# Editing a nanobody against an smtB-like repressor

The target is a transcriptional repressor smtB homolog from Acholeplasmataceae.

Target sequence: MACKENCNCTLFHKDVIDKVENKMKDDKTYIEISELLKVMSDLTRIKMLEAISEDELCVCDLGHVLGITKSAVSHQLKTLKKYNLVSSNRIGKMVYYKLKNKAIIDLIHASYKELRG

Starting nanobody, with each chain numbered sequentially from 1: QVQLVESGGGSVQPGESLRLSCQASGRSFSELSMAWYRQAPGKQRELVARIFRFGRAAYGDSAWGRFTISRDNTRNTVYLQMTSLNVEDTAVYYCNGDGFDEEGGGGEIEYWGRGTQVTVSS

Predicted starting complex, target first:
Amino acid sequence: MACKENCNCTLFHKDVIDKVENKMKDDKTYIEISELLKVMSDLTRIKMLEAISEDELCVCDLGHVLGITKSAVSHQLKTLKKYNLVSSNRIGKMVYYKLKNKAIIDLIHASYKELRG
Amino acid sequence: QVQLVESGGGSVQPGESLRLSCQASGRSFSELSMAWYRQAPGKQRELVARIFRFGRAAYGDSAWGRFTISRDNTRNTVYLQMTSLNVEDTAVYYCNGDGFDEEGGGGEIEYWGRGTQVTVSS
Repeated sequence: MACKENCNCTLFHKDVIDKVENKMKDDKTYIEISELLKVMSDLTRIKMLEAISEDELCVCDLGHVLGITKSAVSHQLKTLKKYNLVSSNRIGKMVYYKLKNKAIIDLIHASYKELRG
Repeated sequence: QVQLVESGGGSVQPGESLRLSCQASGRSFSELSMAWYRQAPGKQRELVARIFRFGRAAYGDSAWGRFTISRDNTRNTVYLQMTSLNVEDTAVYYCNGDGFDEEGGGGEIEYWGRGTQVTVSS
């Protein structure tokens, strides 16, 4: 692999670049991570995910906890379901929402630790 | 991991009551959402009742008003109190636990008991 004229680097850059390329994931993986982070970049969705992690909740519960309308809750839940972050289960007349995987809460907690230092 | 053992099944007459118990062994019972399902011959398994980690209960249509689910986290036990039983309640009743695989990737994991037979006949 030839070094670009601008960097004027030869053997050292080649070794480092080979190591980095070997550790990189495929583009599909980075696209999926990027989309997850975009979904996470919403204040209401972050709070909703944390609430659902504490207990399985219905639309009414979430409206109360988050201080928003049931319609707004439903809209956000459709987005979270689309990205496979939550699932729903009908029990009687009520629909309850839960996390598909608790690892999403670890991401929120890691972000919190980053912000607090 | 977690083993679930049901007990309390048996034969009763219409109108009578039964109390089912499900004893969990293993760790993390308090972290599980617990449920009772049932399956009658030739029918699909259906949810009867679920009790969430903090004690809130939700009931399927067949159980509403007649059955009560409860849990005792100190005894690692979930109960189903069934009243006003009728012949349509005849089924094998299964205990279910739903949680997360803490040792794996954090995905969902379910535990099932082997079931206990409830028979309601005149």

Every structure and every verdict on binding below comes from computation, not from a laboratory measurement.

## 1. Phe54Tyr

The starting nanobody is the first reference. Its Phe54, in CDR2, packs against Glu54 and Asp55 of the target. Is the Phe54Tyr variant predicted to be a stronger or weaker binder than the reference?

Neither; it is predicted to be about on par, and the reference stays as it is. Tyr54 still packs on the target's Asp55 but no longer on Glu54. The ring survives and gains a hydroxyl, which probably makes too small a change to matter here.

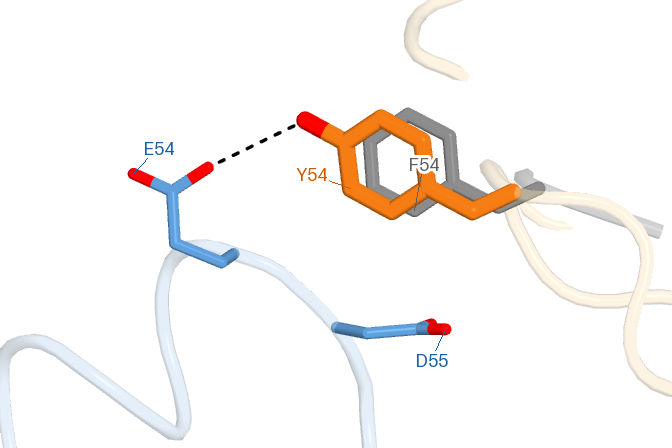
Phe54Tyr near the target's Glu54 and Asp55, with the old side chain in gray, the new one in orange and target residues in blue. These views use one predicted model apiece and draw its polar contacts as dashes; the text goes by what most predictions agree on, which may be fewer bonds.

## 2. Arg53His

Binder Arg53, in CDR2, uses its side chain to hydrogen-bond to the backbone of the target's Ser53 and Glu54. Please excuse the basic question, but what is Arg53His predicted to do to affinity for the target?

It is predicted to reduce it, so Arg53 stays. The model offers no reliable placement for the variant, so its new contacts are unknown. Histidine is shorter than arginine and usually carries less positive charge, so it is probably a poorer partner for this stretch of backbone beside an acidic residue.

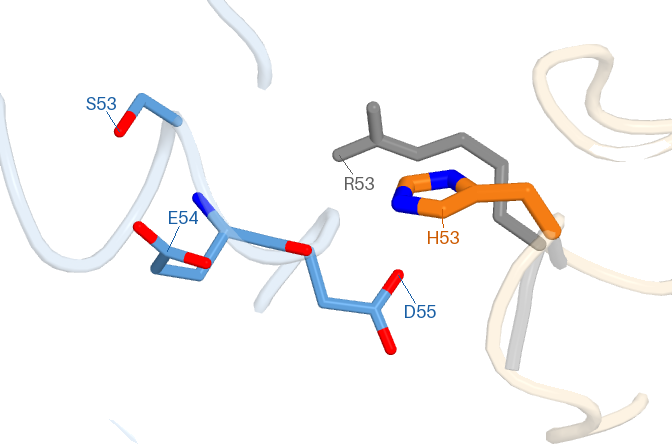
Arg53His laid onto the earlier design's pose, with the target's Ser53, Glu54 and Asp55.

## 3. Phe52Lys

Phe52, in CDR2 of the binder, packs on Asp55, Glu56 and Tyr96 of the target. How should Phe52Lys be categorised: affinity-enhancing, affinity-reducing or affinity-neutral?

The prediction is affinity-reducing, and Phe52 is kept. Lysine might seem attractive beside two acids, but the variant has no dependable modelled pose to show such a pairing. The likely cost is the aromatic surface that phenylalanine lays against Tyr96, which a flexible charged chain replaces poorly.

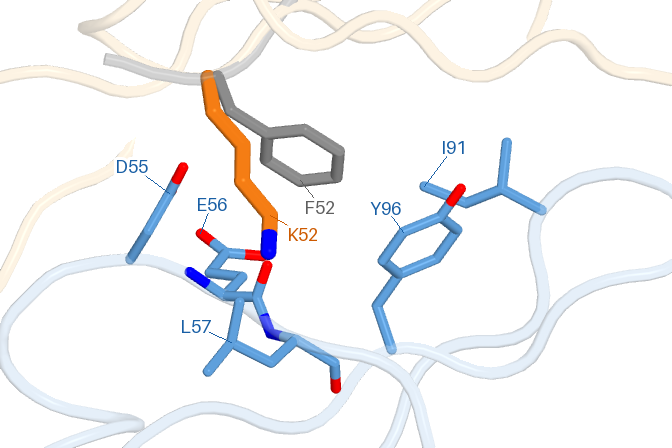
Phe52Lys laid onto the earlier design's pose, with the target's Asp55, Glu56, Leu57, Ile91 and Tyr96.

## 4. Arg56Phe, Glu102Gln and Gly105Ser

Three binder residues change together. Arg56, in CDR2, forms a salt bridge with the target's Asp61. In CDR3, Glu102 packs on Lys102 and forms a salt bridge with it, while the backbone of Gly105 hydrogen-bonds to Asn101. What is predicted to happen to affinity when all three edits are introduced?

Affinity is predicted to fall, and none of the edits is carried forward. The new contacts cannot be read with confidence. Two of the edits remove charges that pair with opposite charges on the target, which plausibly contributes, but the variant cannot say which edit does the harm.

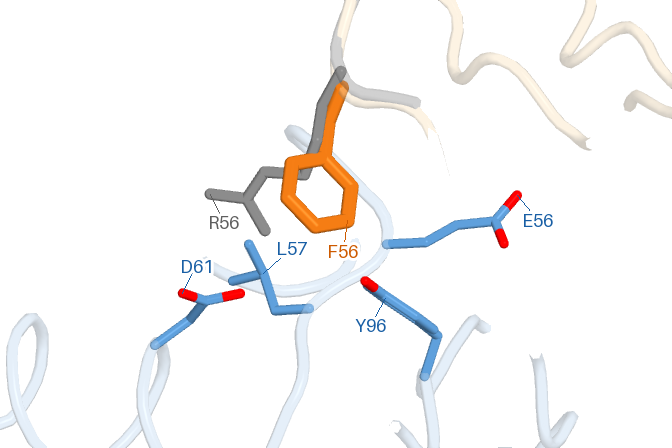
Arg56Phe laid onto the earlier design's pose, with the target's Glu56, Leu57, Asp61 and Tyr96.

## 5. Phe100Leu, Gly106Asn and Glu108Asp

All three residues are in the binder's CDR3. Phe100 packs on the target's Leu99, Asn101 and Lys102. Gly106 pairs backbone to backbone with Lys102. Glu108 packs on Lys98 and Lys100 and forms a salt bridge with Lys98. Is this triple variant predicted to bind more strongly or more weakly than the reference?

More weakly, by prediction, so the reference is unchanged. No pose is firm enough to show what the new residues touch. Leucine offers less surface than phenylalanine, and asparagine puts a side chain where glycine has none; either could hurt, and the edits are not separated here.

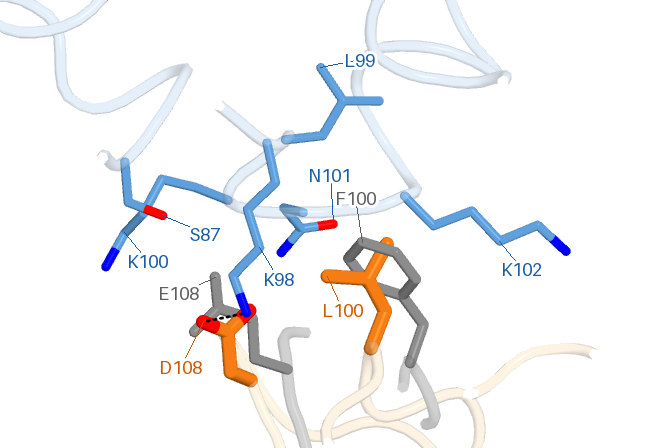
Phe100Leu and Glu108Asp, with the target's Ser87, Lys98, Leu99, Lys100, Asn101 and Lys102.

## 6. Phe100Asp

Now Phe100 of the binder changes alone, giving up its packing on the target's Leu99, Asn101 and Lys102 for a small acidic side chain. What is Phe100Asp predicted to do to affinity?

It is predicted to lower it, and Phe100 remains. The variant's placement is too uncertain to list contacts. Aspartate brings a charge opposite to that of the nearby lysines, yet this apparently does not make up for the lost aromatic bulk.

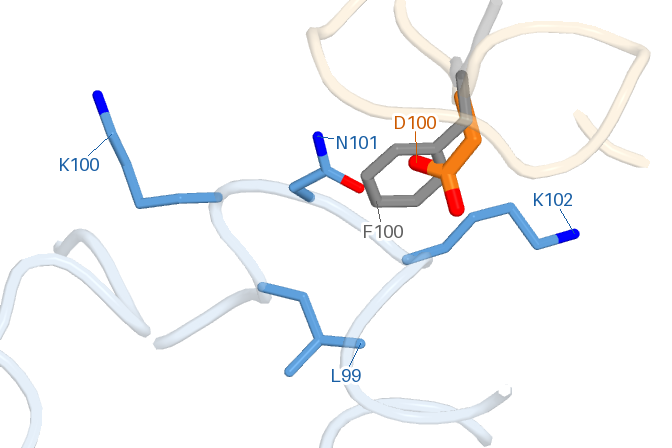
Phe100Asp laid onto the earlier design's pose, with the target's Leu99, Lys100, Asn101 and Lys102.

## 7. Ser33Tyr

Ser33, in the binder's CDR1, makes only slight contact with the target's Glu56. Would Ser33Tyr be classed as affinity-enhancing, affinity-reducing or affinity-neutral?

It is predicted to be affinity-reducing, so Ser33 stays. The model does not settle on a convincing arrangement for the variant. Tyrosine is far larger than serine, and the likeliest problem is that this spot at the edge of the contact has no room for it.

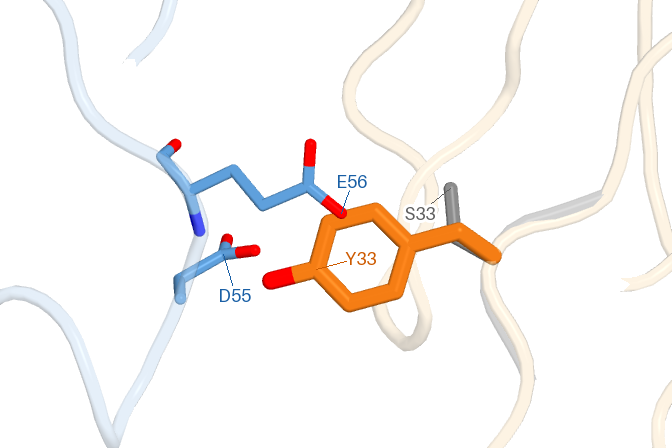
Ser33Tyr laid onto the earlier design's pose, with the target's Asp55 and Glu56.

## 8. Arg50Val, Phe52Ile and Glu102Pro

In the binder's CDR2, Arg50 packs on the target's Ile91 and Phe52 packs on Asp55, Glu56 and Tyr96. In CDR3, Glu102 packs on Lys102 and forms a salt bridge with it. What happens to predicted affinity when these three edits arrive together?

It falls, and the reference keeps all three original residues. The new contacts are unresolved. Isoleucine is greasy but not aromatic, and proline cannot supply the charge that glutamate offers Lys102, so there is more than one plausible cause and no way to divide the blame.

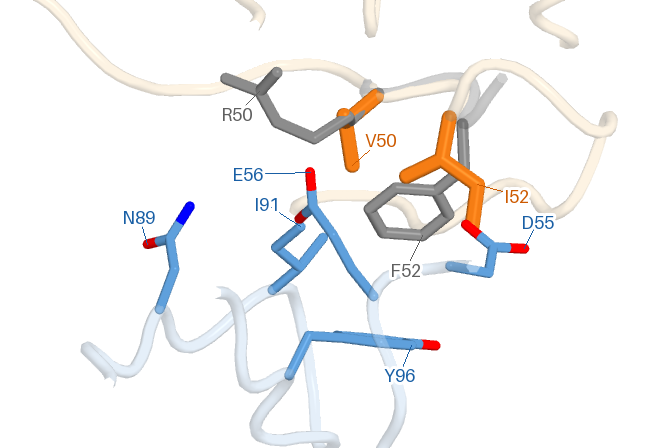
Phe52Ile and Arg50Val laid onto the earlier design's pose, with the target's Asp55, Glu56, Asn89, Ile91 and Tyr96.

## 9. Phe52Asp, Arg53Ser and Phe54Tyr

Three neighbours in the binder's CDR2 change at once. Phe52 packs on the target's Asp55, Glu56 and Tyr96, the Arg53 side chain hydrogen-bonds to the backbone of Ser53 and Glu54, and Phe54 packs on Glu54 and Asp55. Does the model expect this variant to be a stronger or a weaker binder than the reference?

A weaker one, so none of the edits is kept. The variant's pose is not reliable. Phe52Asp sets a negative charge near the target's acids while Arg53Ser removes a positive one, so charge repulsion is a reasonable suspect. Phe54Tyr alone was predicted to be neutral.

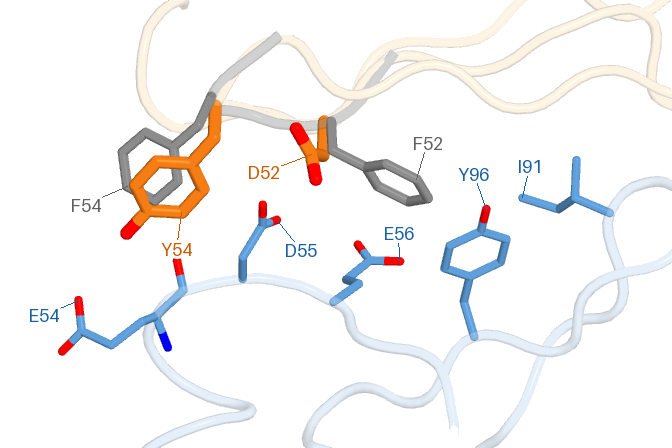
Phe52Asp and Phe54Tyr laid onto the earlier design's pose, with the target's Glu54, Asp55, Glu56, Ile91 and Tyr96.

## 10. Asp98Arg

Asp98, in the binder's CDR3, sits between opposite influences: it forms a salt bridge with the target's Lys98 but lies close to Glu56, which shares its negative charge. What is Asp98Arg predicted to do to affinity?

It is predicted to raise it, and Arg98 becomes part of the reference. The new side chain forms a salt bridge with Glu56 and packs along Lys98, although it now shares that lysine's positive charge. Relief from the repulsion with Glu56 is the probable gain.

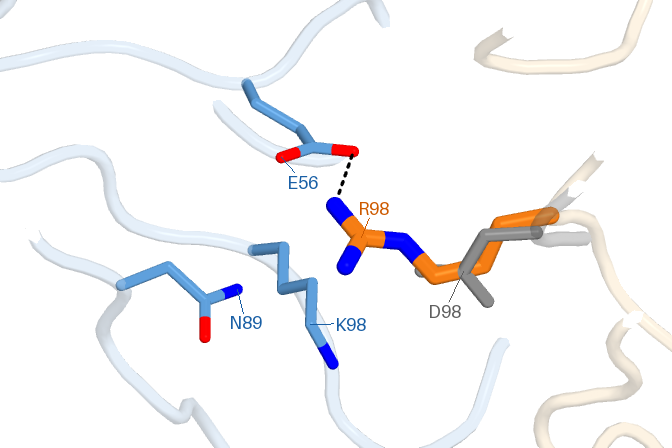
Asp98Arg, with the target's Glu56, Asn89 and Lys98.

## 11. Arg56Lys

With Arg98 in place, attention returns to binder Arg56 and its salt bridge with the target's Asp61. Is Arg56Lys best categorised as affinity-enhancing, affinity-reducing or affinity-neutral?

Affinity-neutral, by prediction, so the reference keeps Arg56. Lys56 retains the salt bridge with Asp61, and its side chain also hydrogen-bonds to the backbone of Glu56. Keeping the positive charge probably preserves most of what matters at this position.

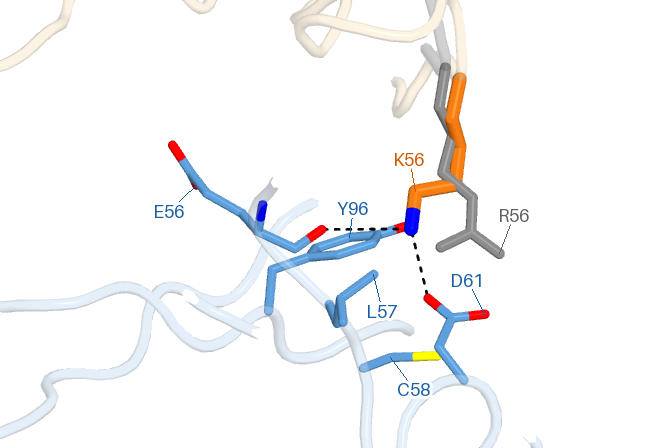
Arg56Lys, with the target's Glu56, Leu57, Cys58, Asp61 and Tyr96.

## 12. Phe100Trp

Binder Phe100 still packs on the target's Leu99, Asn101 and Lys102. What happens to predicted affinity when Phe100Trp gives it a larger aromatic ring system?

It holds steady, and Phe100 stays in the reference. Trp100 keeps all three contacts and adds packing on Lys100. The extra contact brings no clear predicted benefit, perhaps because phenylalanine already covers most of the useful surface.

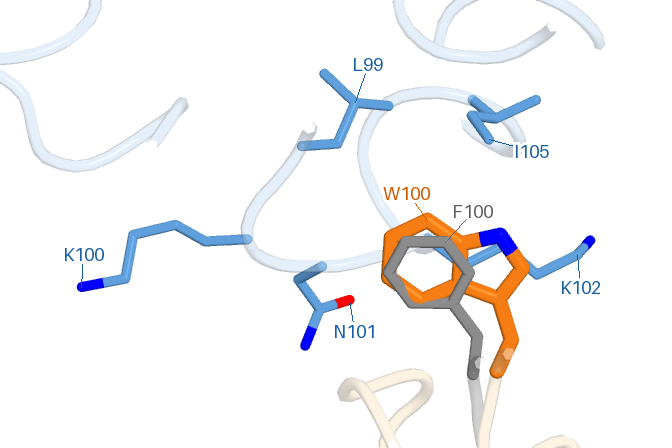
Phe100Trp, with the target's Leu99, Lys100, Asn101, Lys102 and Ile105.

## 13. Phe54Leu

At binder position 54, Phe54 packs on the target's Glu54 and Asp55. Is the Phe54Leu variant predicted to be a stronger or weaker binder than the reference?

Stronger, by prediction, so Leu54 joins Arg98 in the reference. Leu54 packs on Asp55 alone, but its backbone now hydrogen-bonds to that same residue, and binder Arg56 gains packing on Tyr96. A likely reading is that a ring is not needed beside these acids, and that a smaller side chain lets the loop settle better.

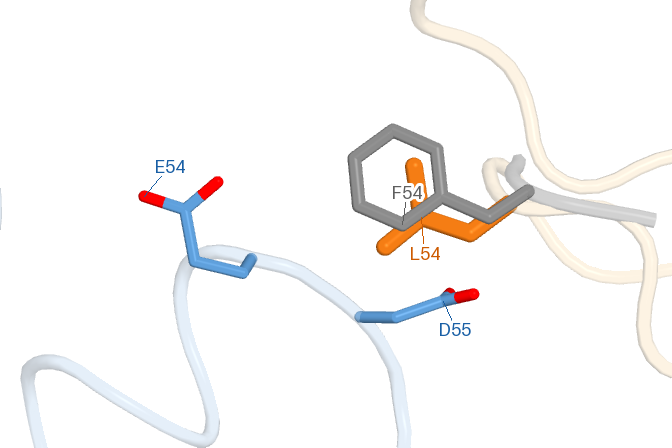
Phe54Leu, with the target's Glu54 and Asp55.

## 14. Arg98His

Arg98 of the binder forms a salt bridge with the target's Glu56 and packs on Lys98, despite sharing that lysine's charge. What would Arg98His be expected to do to affinity?

The model expects it to leave affinity about the same, so Arg98 stays. His98 keeps the packing on Lys98 but loses the salt bridge with Glu56. Elsewhere, binder Arg53 gains a salt bridge with Glu54 while losing its hydrogen bond to Ser53, and binder Glu108 no longer packs on Lys98. Like arginine, histidine avoids the repulsion that aspartate had with Glu56, which may be why little changes.

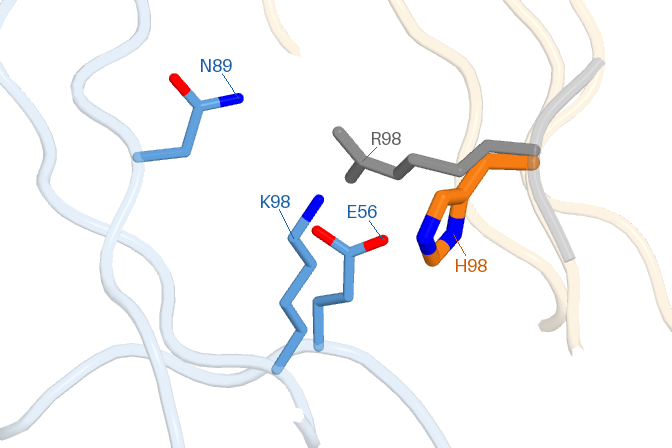
Arg98His, with the target's Glu56, Asn89 and Lys98.

## 15. Arg53Gly, Gly106Ser and Glu110Asn

The Arg53 side chain hydrogen-bonds to the backbone of the target's Ser53 and Glu54, and its own backbone hydrogen-bonds to Asp55. Gly106, in CDR3, pairs backbone to backbone with Lys102. Glu110, also in CDR3, has no lasting contact with the target. How does this combination rate: affinity-enhancing, affinity-reducing or affinity-neutral?

Strongly affinity-reducing, by prediction, and the reference is unchanged. Gly53 keeps only the backbone bond to Asp55, Ser106 merely grazes the target, and Asn110 still makes no steady contact. Contacts from binder residues Arg56, Glu102 and Gly105 also disappear. The loss of arginine's side chain and of the Gly106 pairing both fit the drop, but their shares are unknown.

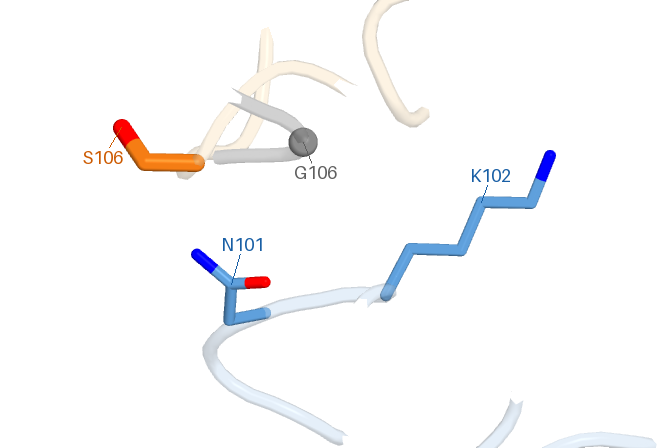
Gly106Ser, with the target's Asn101 and Lys102.

## 16. Phe52Arg, Arg98Leu and Phe100Thr

In the reference, Phe52 packs on the target's Glu56, Ile91 and Tyr96. Arg98 forms a salt bridge with Glu56 and packs on Lys98, and Phe100 packs on Leu99, Asn101 and Lys102. What is predicted to happen to affinity when all three are replaced?

It falls a long way, and all three original residues stay. No trustworthy contacts can be assigned to the replacements. The variant discards two aromatic side chains at once, a likely source of much of the loss, though the part played by Arg98Leu cannot be separated.

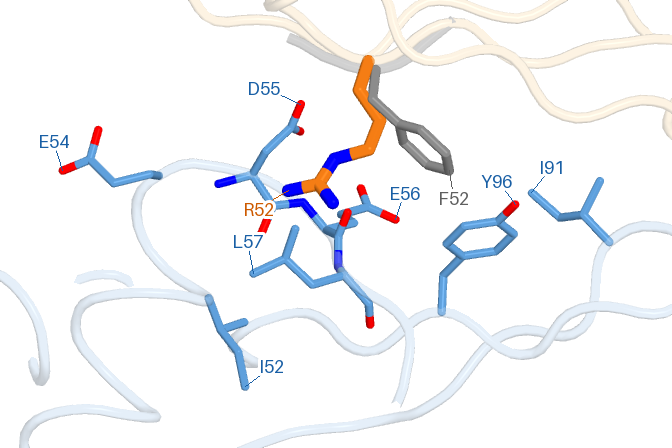
Phe52Arg laid onto the earlier design's pose, with the target's Ile52, Glu54, Asp55, Glu56, Leu57, Ile91 and Tyr96.

## 17. Ala57Gly, Phe100Trp and Glu108Asp

Ala57, in the binder's CDR2, makes no steady contact with the target. Phe100 packs on Leu99, Asn101 and Lys102, while Glu108 packs on Lys98 and forms a salt bridge with it. Is the variant with all three edits predicted to be stronger or weaker than the reference?

Stronger, by prediction, and all three edits enter the reference. Trp100 adds packing on Lys100, Asp108 keeps the salt bridge but not the packing on Lys98, and Gly57 still makes no steady contact. Phe100Trp alone was predicted to be neutral before Leu54 was present, so the contacts do not show which edit, or which pairing, brings the gain.

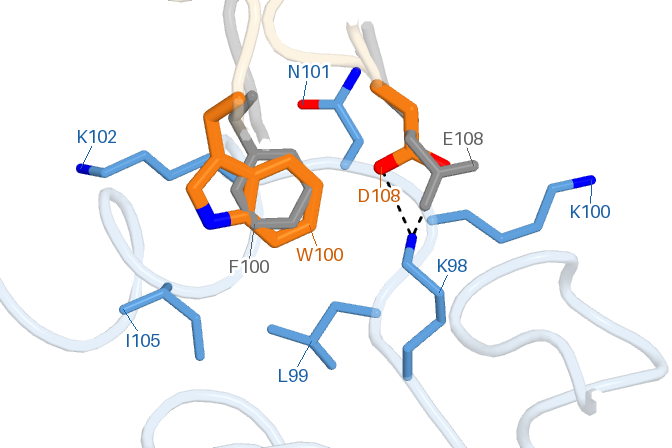
Phe100Trp and Glu108Asp, with the target's Lys98, Leu99, Lys100, Asn101, Lys102 and Ile105.

## 18. Leu54Glu, Arg56Lys and Tyr59Phe

Leu54 packs on the target's Asp55 and hydrogen-bonds to it through its backbone. Arg56 forms a salt bridge with Asp61 and packs on Tyr96, and Tyr59 only lightly meets Ile91 and Gly92. All three lie in the binder's CDR2. What is this combination predicted to do to affinity?

It is predicted to reduce it severely, so the reference stands. The variant's pose is not dependable. Leu54Glu puts a negative charge beside Glu54 and Asp55, making repulsion the leading suspect; Arg56Lys alone was predicted to be neutral, although that was before Leu54 was in place.

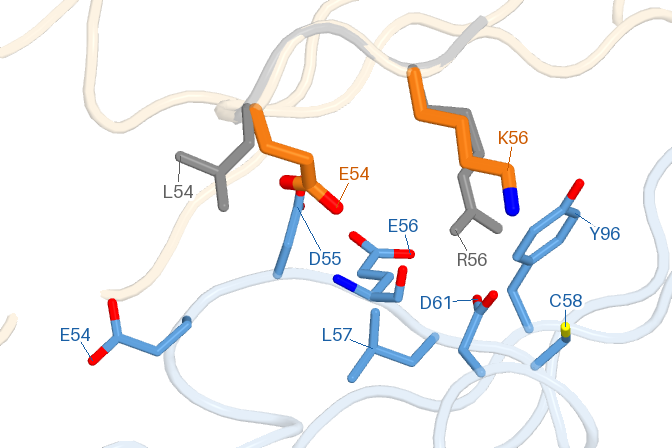
Arg56Lys and Leu54Glu laid onto the earlier design's pose, with the target's Glu54, Asp55, Glu56, Leu57, Cys58, Asp61 and Tyr96.

## The best design overall

The best predicted binder is the reference left by the seventeenth variant. It carries Phe54Leu, Ala57Gly, Asp98Arg, Phe100Trp and Glu108Asp, and is predicted to bind far better than the starting nanobody, with moderate confidence in its modelled interface.

Final nanobody: QVQLVESGGGSVQPGESLRLSCQASGRSFSELSMAWYRQAPGKQRELVARIFRLGRGAYGDSAWGRFTISRDNTRNTVYLQMTSLNVEDTAVYYCNGRGWDEEGGGGDIEYWGRGTQVTVSS

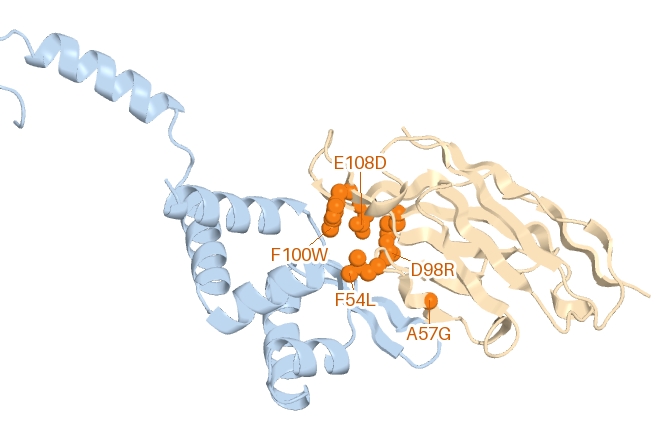
The whole final complex, with the target in pale blue, the binder in pale orange and the side chains that differ from the start as orange spheres.

## What does this target want from a binder?

The predictions favor a CDR2 that answers the target's acidic patch, Glu54 to Glu56 and Asp61, while covering Ile91 and Tyr96. Binder position 52 wants an aromatic side chain: lysine alone is predicted to be worse, and every combination replacing Phe52 also loses. Position 53 wants arginine, as histidine alone does worse. Position 54 does best with leucine and tolerates phenylalanine or tyrosine, while glutamate appears only in a combination that fails badly. Position 56 wants a positive charge, with arginine and lysine about equal when compared directly.

In CDR3, position 98 favors arginine or histidine over aspartate, which sits too near Glu56. Position 100 wants a large aromatic residue against Leu99, Asn101 and Lys102; phenylalanine and tryptophan are level when compared alone, and aspartate is worse. An acid at position 108 pairs with Lys98, and aspartate is acceptable there in the best design. Glu102, Gly105 and Gly106 also meet the Asn101 and Lys102 region, and replacing them fails only in combinations, so keeping them is the cautious choice rather than a proven need.

What to avoid, then, is added negative charge facing the acidic patch, loss of the aromatic residues at 52 and 100, and bulk at position 33, where tyrosine is predicted to hurt.